# Fitting a nanobody to a DUF3795 domain-containing protein

How can a binder cover aromatic rings when charged groups lie all around them? Burying a ring is generally favorable, but taking water away from a charge is costly unless a polar partner replaces it. The target here, a DUF3795 domain-containing protein, poses this problem on a largely helical surface. All the structures and outcomes that follow come from computation, and none has been measured.

Target sequence: MNEKDVIENVGRCGKICTFCKDAAFCRGCGSTSAECAKHLTREGCYQYHCSKQKGLAGCWECDDAPCDMDVFSKDNNIRYRAFVRFAKYEGVEELGKCVFQNMIHGIRYGEGKDYDQFDSEEKVVQLLTKHYLSDD

Starting nanobody (VHH): QVQLQESGGGLVQAGGSLRLSCAASGSTSSIKAMGWYRQAPGKQREFVAISEGDINIYAGSVKGRFTISRDNAKNTVYLQMNSLEPEDTAVYYCNVRAGREQYWGQGTQVTVSA

Backbone model:
């Protein structure tokens, strides 16, 4: 797994699909097959359909993101909201780089893991950017 | 219909500080975010900092040295720039996001001499 693999597998909602719990069989909603576990449920994924109808590559291109719909409004939504807000301004490439650099330093992405230990988006962004500007 | 007035640029020696201000006027009730971008000679415009809701986001190159703040009563955003380095030399542009529109200031020159 390399930095490019992380960057190229950011889902439309800002999820890092490379590290998703379903990654063994889920290609993410940005893949050619568009096979995201959430998208394929009976309830579906608001972020997938909304961003696709607006002609956006992902929610980070929407001025209203993070909105109050679906993954951005549910329990444990802080990581999702912080990640999409970061990508909105810094770009999805920089989001992926930050996550990759953090992984090298032992910071784990995933449900209930290191980014999910905070009660504010600001603290999530602080962790996200912890190794963004290495002196090396 | 938002109009922006920037101030606070200038010449400063390395290690010094400057404070930029940007006041928004006009149809300000729809302002979602206020922040700063910069463009150095021969380079693309790059993100510096943004204040949106309760969160501030900084470009990696300025994190820890620059602080963004807002006075919502005055519809004014500030950028406190500390520990300035020659590579911070650029034209700094205020950016305001209101509704589905983006508004840009005219730019203010910041020059950091060795």
């Amino acid at each position: 797994m390399n930095e490019k693999d992380v960057i190229e597998n950011v889902g439309r909602c800002g999820k890092i699909c490379t590290f998703c719990k379903d990654a063994a069989f889920c290609r993410g909603c940005g893949s050619t097959s568009a096979e995201c576990a959430k998208h394929l449920t009976r309830e579906g994924c608001y972020q997938y359909h909304c961003s696709k109808q607006k002609g956006l590559a992902g929610c980070w291109e929407c001025d209203d993101a993070p909105c109050d719909m679906d993954v951005f409004s549910k329990d444990n939504n802080i990581r999702y909201r912080a990640f999409v807000r970061f990508a909105k301004y810094e770009g999805v490439e920089e989001l992926g780089k930050c996550v990759f650099q953090n992984m090298i330093h032992g910071i784990r992405y995933g449900e209930g893991k290191d980014y999910d230990q905070f009660d504010s988006e600001e603290k999530v962004v602080q962790l996200l950017t912890k190794h963004y500007l290495s002196d090396d | 219909q938002v109009q922006l007035q920037e101030s606070g640029g200038g010449l400063v020696q390395a290690g010094g500080s400057l404070r930029l201000s940007c006041a928004a006027s006009g149809s300000t009730s729809s302002i979602k975010a206020m922040g700063w971008y910069r463009q150095a000679p021969g380079k693309q415009r790059e993100f510096v900092a943004i204040s949106e809701g309760d969160i501030n986001i900084y470009a990696g190159s300025v994190k820890g040295r620059f602080t963004i703040s807002r006075d919502n009563a005055k519809n004014t955003v500030y950028l406190q720039m500390n520990s300035l380095e020659p590579e911070d030399t650029a034209v700094y542009y205020c950016n305001v996001r209101a509704g589905r529109e983006q508004y840009w200031g005219q730019g203010t020159q910041v020059t950091v001499s060795a």

Numbering runs sequentially along each chain, without an antibody scheme. At the start, binder F47, I50, E52 and R97 gather around target Y89, and E52 also forms salt bridges with target R85 and K88. Binder I55 and I57 rest against target R85, while binder K32, A59 and K63 reach target D64, E90 and T129, respectively. Each step makes one edit to the parent, the best design so far.

## CDR3 and CDR1 beside the target's loop and tyrosine

Step 1 changes R to G at position 100, in CDR3, and is predicted to be beneficial. Both residues only graze target D63, so the contacts do not explain the gain. Glycine may let the loop adopt an easier backbone conformation. G100 is carried forward.

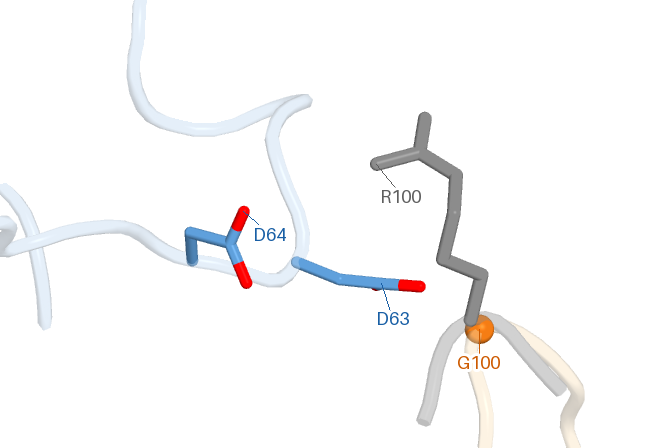
R to G at position 100, with the old side chain in gray, the new residue in orange and target D63 and D64 in blue. Dashes in these pictures mark polar contacts in a single prediction; the text counts only contacts that most of the models share.

Step 2, A to L at position 33 in CDR1, is predicted to be deleterious. Leucine presses against target Y89, which alanine only brushes, but the binder shifts. New contacts form, including a hydrogen bond from binder Y37 to the backbone of target Y89. Meanwhile, binder E52 loses its hydrogen bond and packing with that tyrosine, and binder I57 leaves target R85. The added bulk seems to displace better contacts than it creates, and A33 stays.

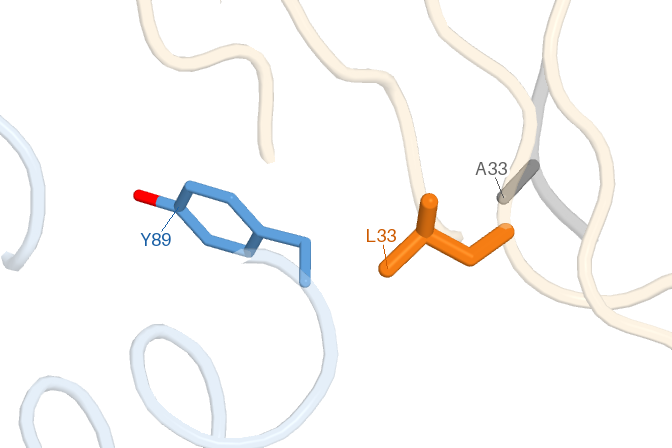
A to L at position 33, with target Y89.

## CDR2 along the helices

In step 3, N to L at position 56 in CDR2 makes the design more likely to bind, by the model. Asparagine has only marginal contact with target E122, whereas leucine forms a backbone hydrogen bond to it. Leucine's side chain cannot hydrogen-bond, so it may act by changing how the loop sits. Although the salt bridge from binder K32 to target D64 is lost, L56 joins the parent.

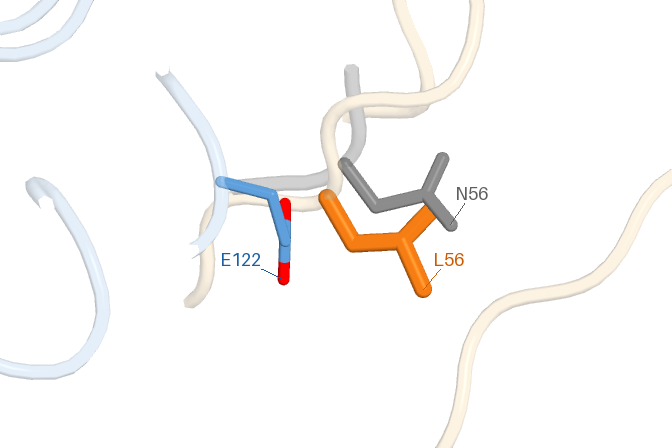
N to L at position 56, with target E122.

Step 4 changes I to F at position 55, and the prediction is strongly deleterious. Isoleucine lies against target R85 and E121, and the ring adds target E122. However, binder L56 loses its backbone hydrogen bond, and binder I57 moves from target F86 to Y89. The ring probably pushes its neighbors out of place, and the return of the binder's K32 salt bridge does not compensate. I55 is retained.

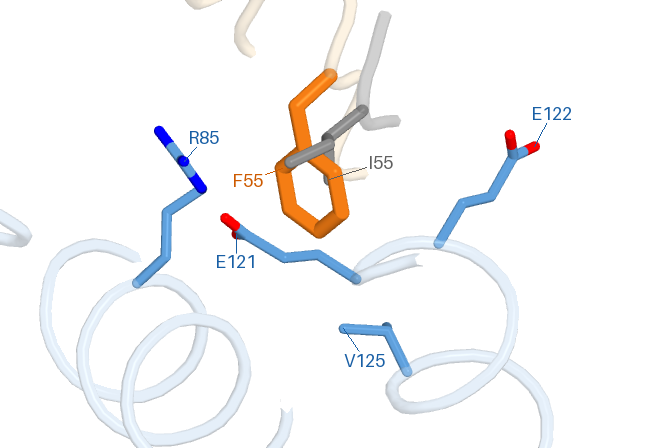
I to F at position 55, with target R85, E121, E122 and V125.

Step 5, I to F at position 57, leaves the design far less likely to bind, by the model. The parent's isoleucine nestles against target R85 and F86. The variant cannot be placed reliably on the target, so its contacts are unknown, though a rigid ring may simply be too large here. The parent is unchanged.

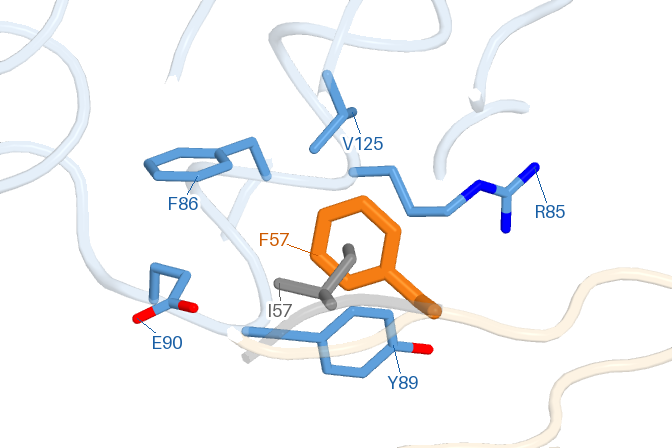
I to F at position 57, with target R85, F86, Y89, E90 and V125.

## CDR3 and the flank of CDR2

Step 6 changes G to N at position 100 and is predicted to be neutral. Asparagine skims target D63 and D64, while binder K32 moves away from the like charge of target K88 and pairs with D64. These attractive-looking changes bring no net gain. The result suggests that step 1 owes more to removing arginine than to glycine's flexibility. G100 stays.

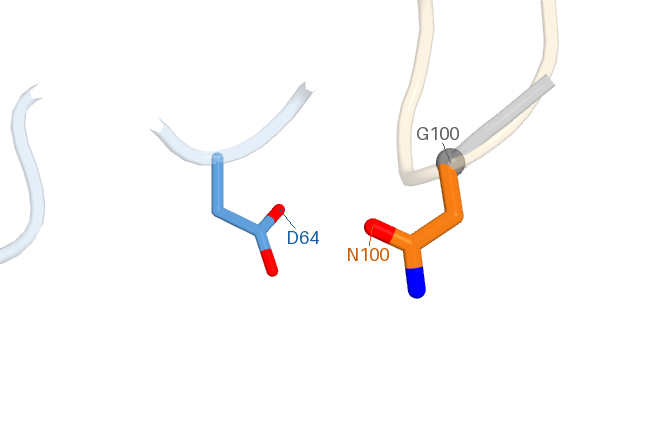
G to N at position 100, with target D64.

Step 7, Y to R at position 58 in CDR2, is predicted to be deleterious. Tyrosine lightly touches target E90 and Y132. Arginine keeps only the slight contact with E90, forming no salt bridge despite its opposite charge, and binder L56 loses its hydrogen bond to target E122. The edit is dropped.

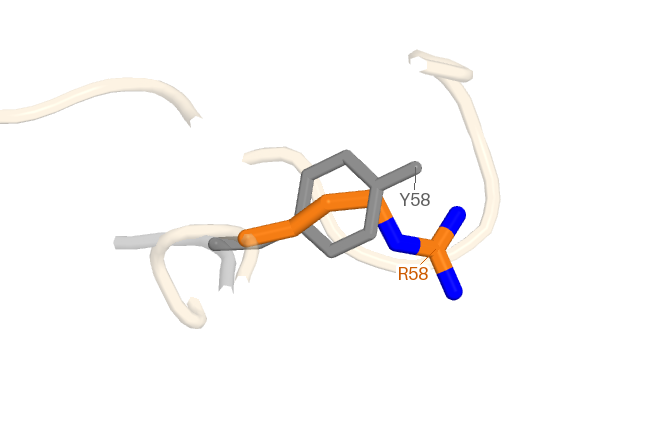
Y to R at position 58, with no target residue near enough to draw.

In step 8, Y to K at position 58 makes binding less likely, by the model. The contact with target Y132 and the hydrogen bond from binder L56 disappear again, although binder K32 regains target D64. Tyrosine may support the loop in a way that flexible cations cannot, and it remains in the parent.

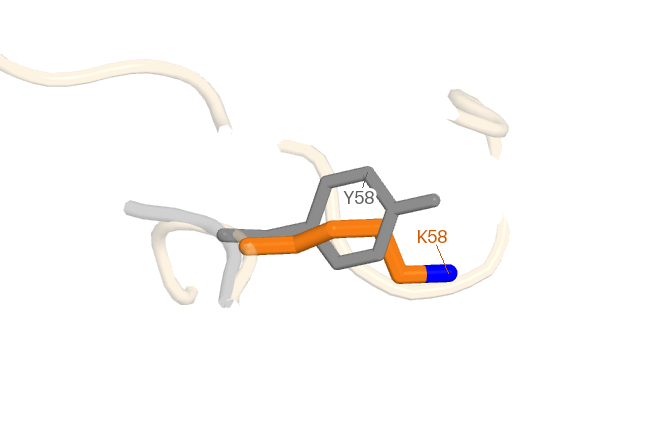
Y to K at position 58, with no target residue close enough to show.

Step 9 changes R to K at position 97, in CDR3, with a predicted deleterious effect. In this parent, arginine forms a salt bridge with target D63 and lies against target Y89. Lysine keeps the packing and hydrogen-bonds to Y89, but loses the bridge and sits near positively charged target K88. Binder A59 also loses its backbone hydrogen bond to target E90. Arginine's reach and broad head group may matter beyond its charge, and R97 is kept.

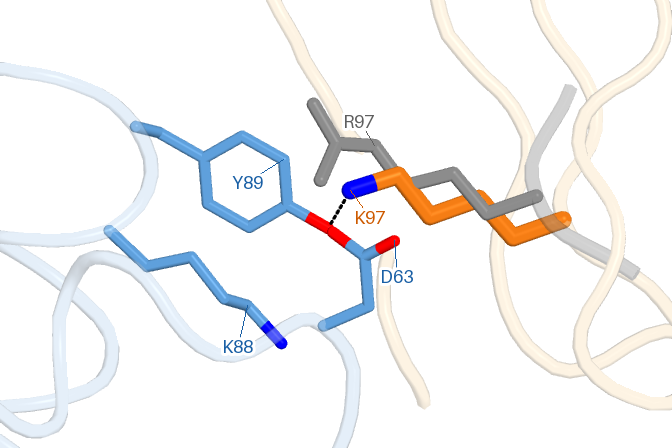
R to K at position 97, with target D63, K88 and Y89.

## CDR2 and the charged helical surface

Step 10, I to Y at position 55, is predicted to be strongly deleterious. Isoleucine fits against target R85 and E121, but no trustworthy arrangement emerges for the tyrosine variant. Together with step 4, this suggests that the position accommodates aromatic rings poorly, with or without a hydroxyl. I55 stays.

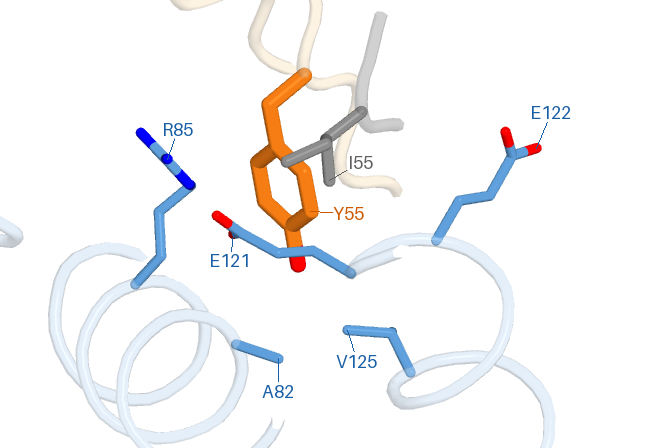
I to Y at position 55, with target A82, R85, E121, E122 and V125.

In step 11, A to R at position 59 in CDR2 makes the design far less likely to bind, by the model. Alanine's backbone hydrogen bond to target E90 gives way to arginine packing against target Y132, and the binder moves. Binder F47 trades target Y89 for F86, and binder E52 also stops packing against Y89. New polar contacts from binder K32 and Y37 apparently cannot repay this disruption, and the parent stands.

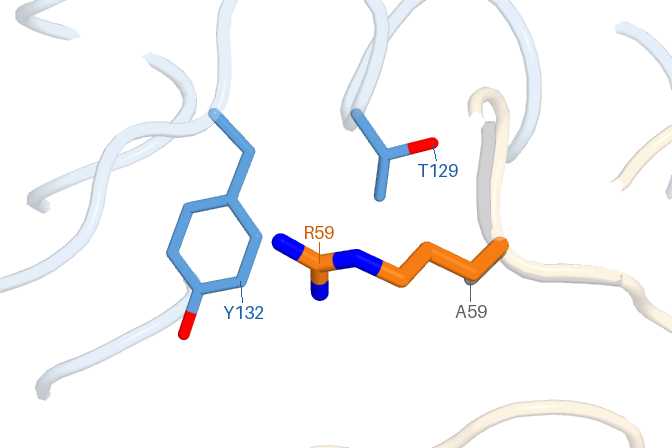
A to R at position 59, with the old binder laid onto the new pose beside target T129 and Y132.

Step 12 changes G to E at position 53, in CDR2, and is predicted to be beneficial. Glycine has no consistent partner, whereas glutamate forms a salt bridge with target R85, which already pairs with binder E52. Arginine can engage more than one carboxylate, and this plausibly drives the gain. Target Y89 also gains packing from binder I57 and a hydrogen bond from binder R97, while binder K32 loses a hydrogen bond to the backbone of target D63. E53 is carried forward.

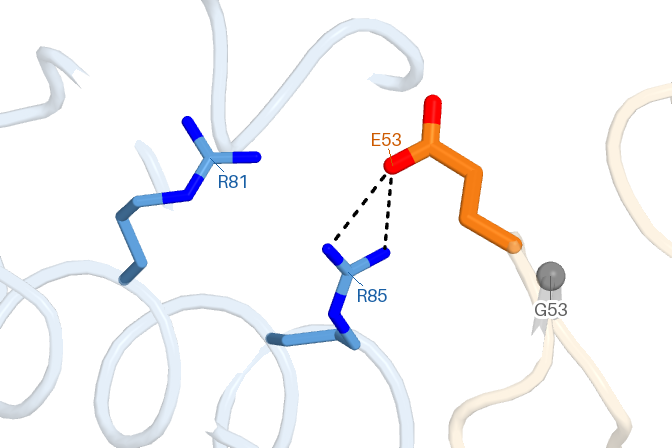
G to E at position 53, with target R81 and R85.

Step 13, L to I at position 56, is neutral in the prediction. The backbone hydrogen bond to target E122 is replaced by a glancing contact with target V125, and binder G60 gains a backbone hydrogen bond to target E90. One bond may offset the other, so the link to E122 appears dispensable. The parent keeps L56.

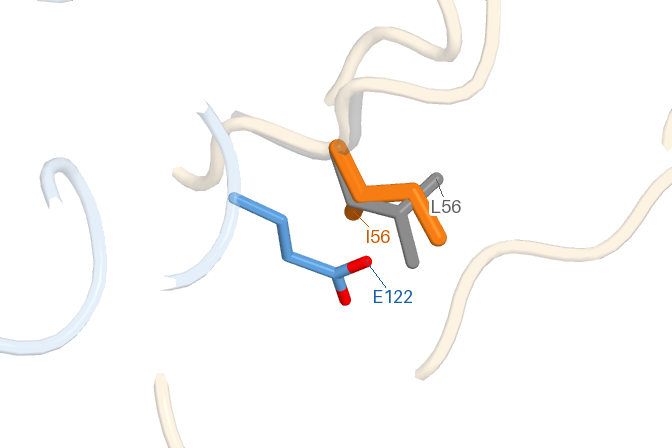
L to I at position 56, with target E122.

Step 14 changes E to Y at position 52, in CDR2, and is predicted to be strongly deleterious. Glutamate bridges target R85 and K88 while both hydrogen-bonding to and resting against target Y89. Tyrosine is larger and uncharged, and the model finds no dependable placement for the variant. Lost charge pairing, crowding or both could be responsible. E52 is retained.

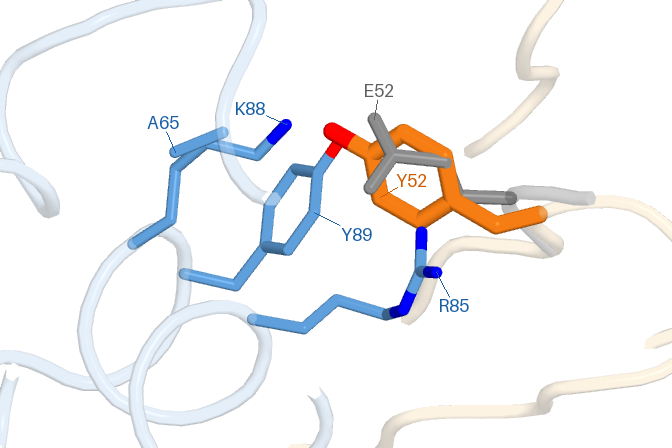
E to Y at position 52, with the variant laid onto the parent's pose beside target A65, R85, K88 and Y89.

In step 15, Y to V at position 58 makes the design less likely to bind, by the model. Valine grazes target E90 but misses Y132. Binder K32 and G60 gain hydrogen bonds, while target Y89 loses its packing with binder I57 and its hydrogen bond from binder R97. Since valine is uncharged, positive charge cannot explain all three results at this position. Their shared loss of the aromatic side chain is a likelier cause, and Y58 stays.

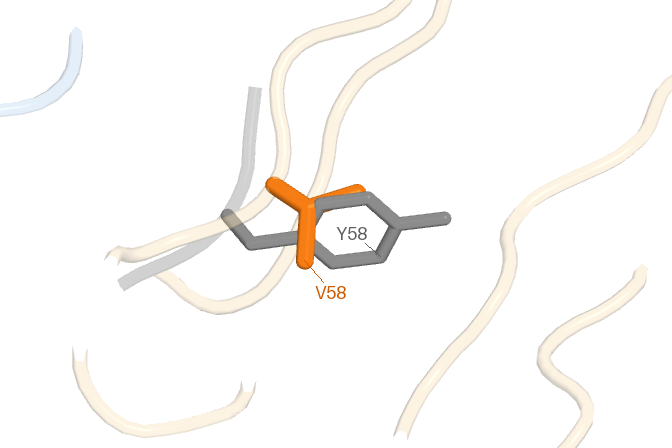
Y to V at position 58, with no target residue near enough to appear.

## The assembled interface

The best design comes from step 12 and combines G to E at position 53, N to L at position 56 and R to G at position 100. By the model, it is far more likely to bind than the starting nanobody, and its interface is predicted with confidence.

Final sequence: QVQLQESGGGLVQAGGSLRLSCAASGSTSSIKAMGWYRQAPGKQREFVAISEEDILIYAGSVKGRFTISRDNAKNTVYLQMNSLEPEDTAVYYCNVRAGGEQYWGQGTQVTVSA

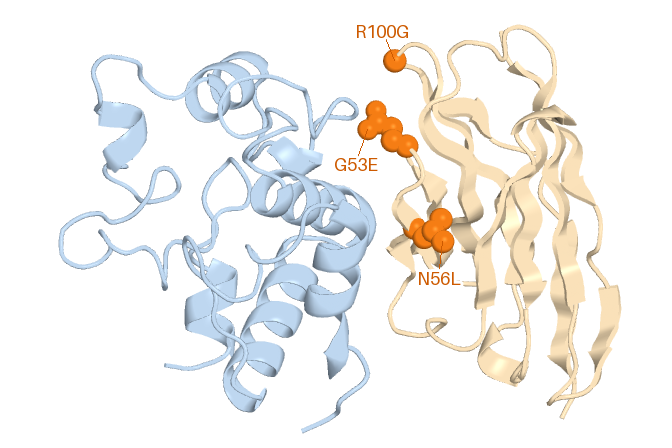
The whole final complex, with the target in pale blue, the binder in pale orange and the side chains that differ from the start as orange spheres.

The predictions favor a binder that surrounds target Y89 and offers acidic partners to the basic residues beside it. Glutamate at binder position 52 pairs with target R85 and K88, and another at 53 adds a second bridge to R85. Binder F47, I50, I57 and R97 complete the packing around Y89, with arginine preferred over lysine at 97. Farther out, binder K63 holds target T129, though no edit tests its importance.

Along the binder's CDR2, the model favors isoleucine at 55 and 57, leucine or isoleucine at 56, and tyrosine at 58. In CDR3, glycine and asparagine serve about equally at 100. The changes to avoid are aromatic rings at 52, 55 and 57, and bulky replacements for the alanines at 33 and 59, which gain local contact but shift the modelled binder and loosen the fit of its E52 against target Y89.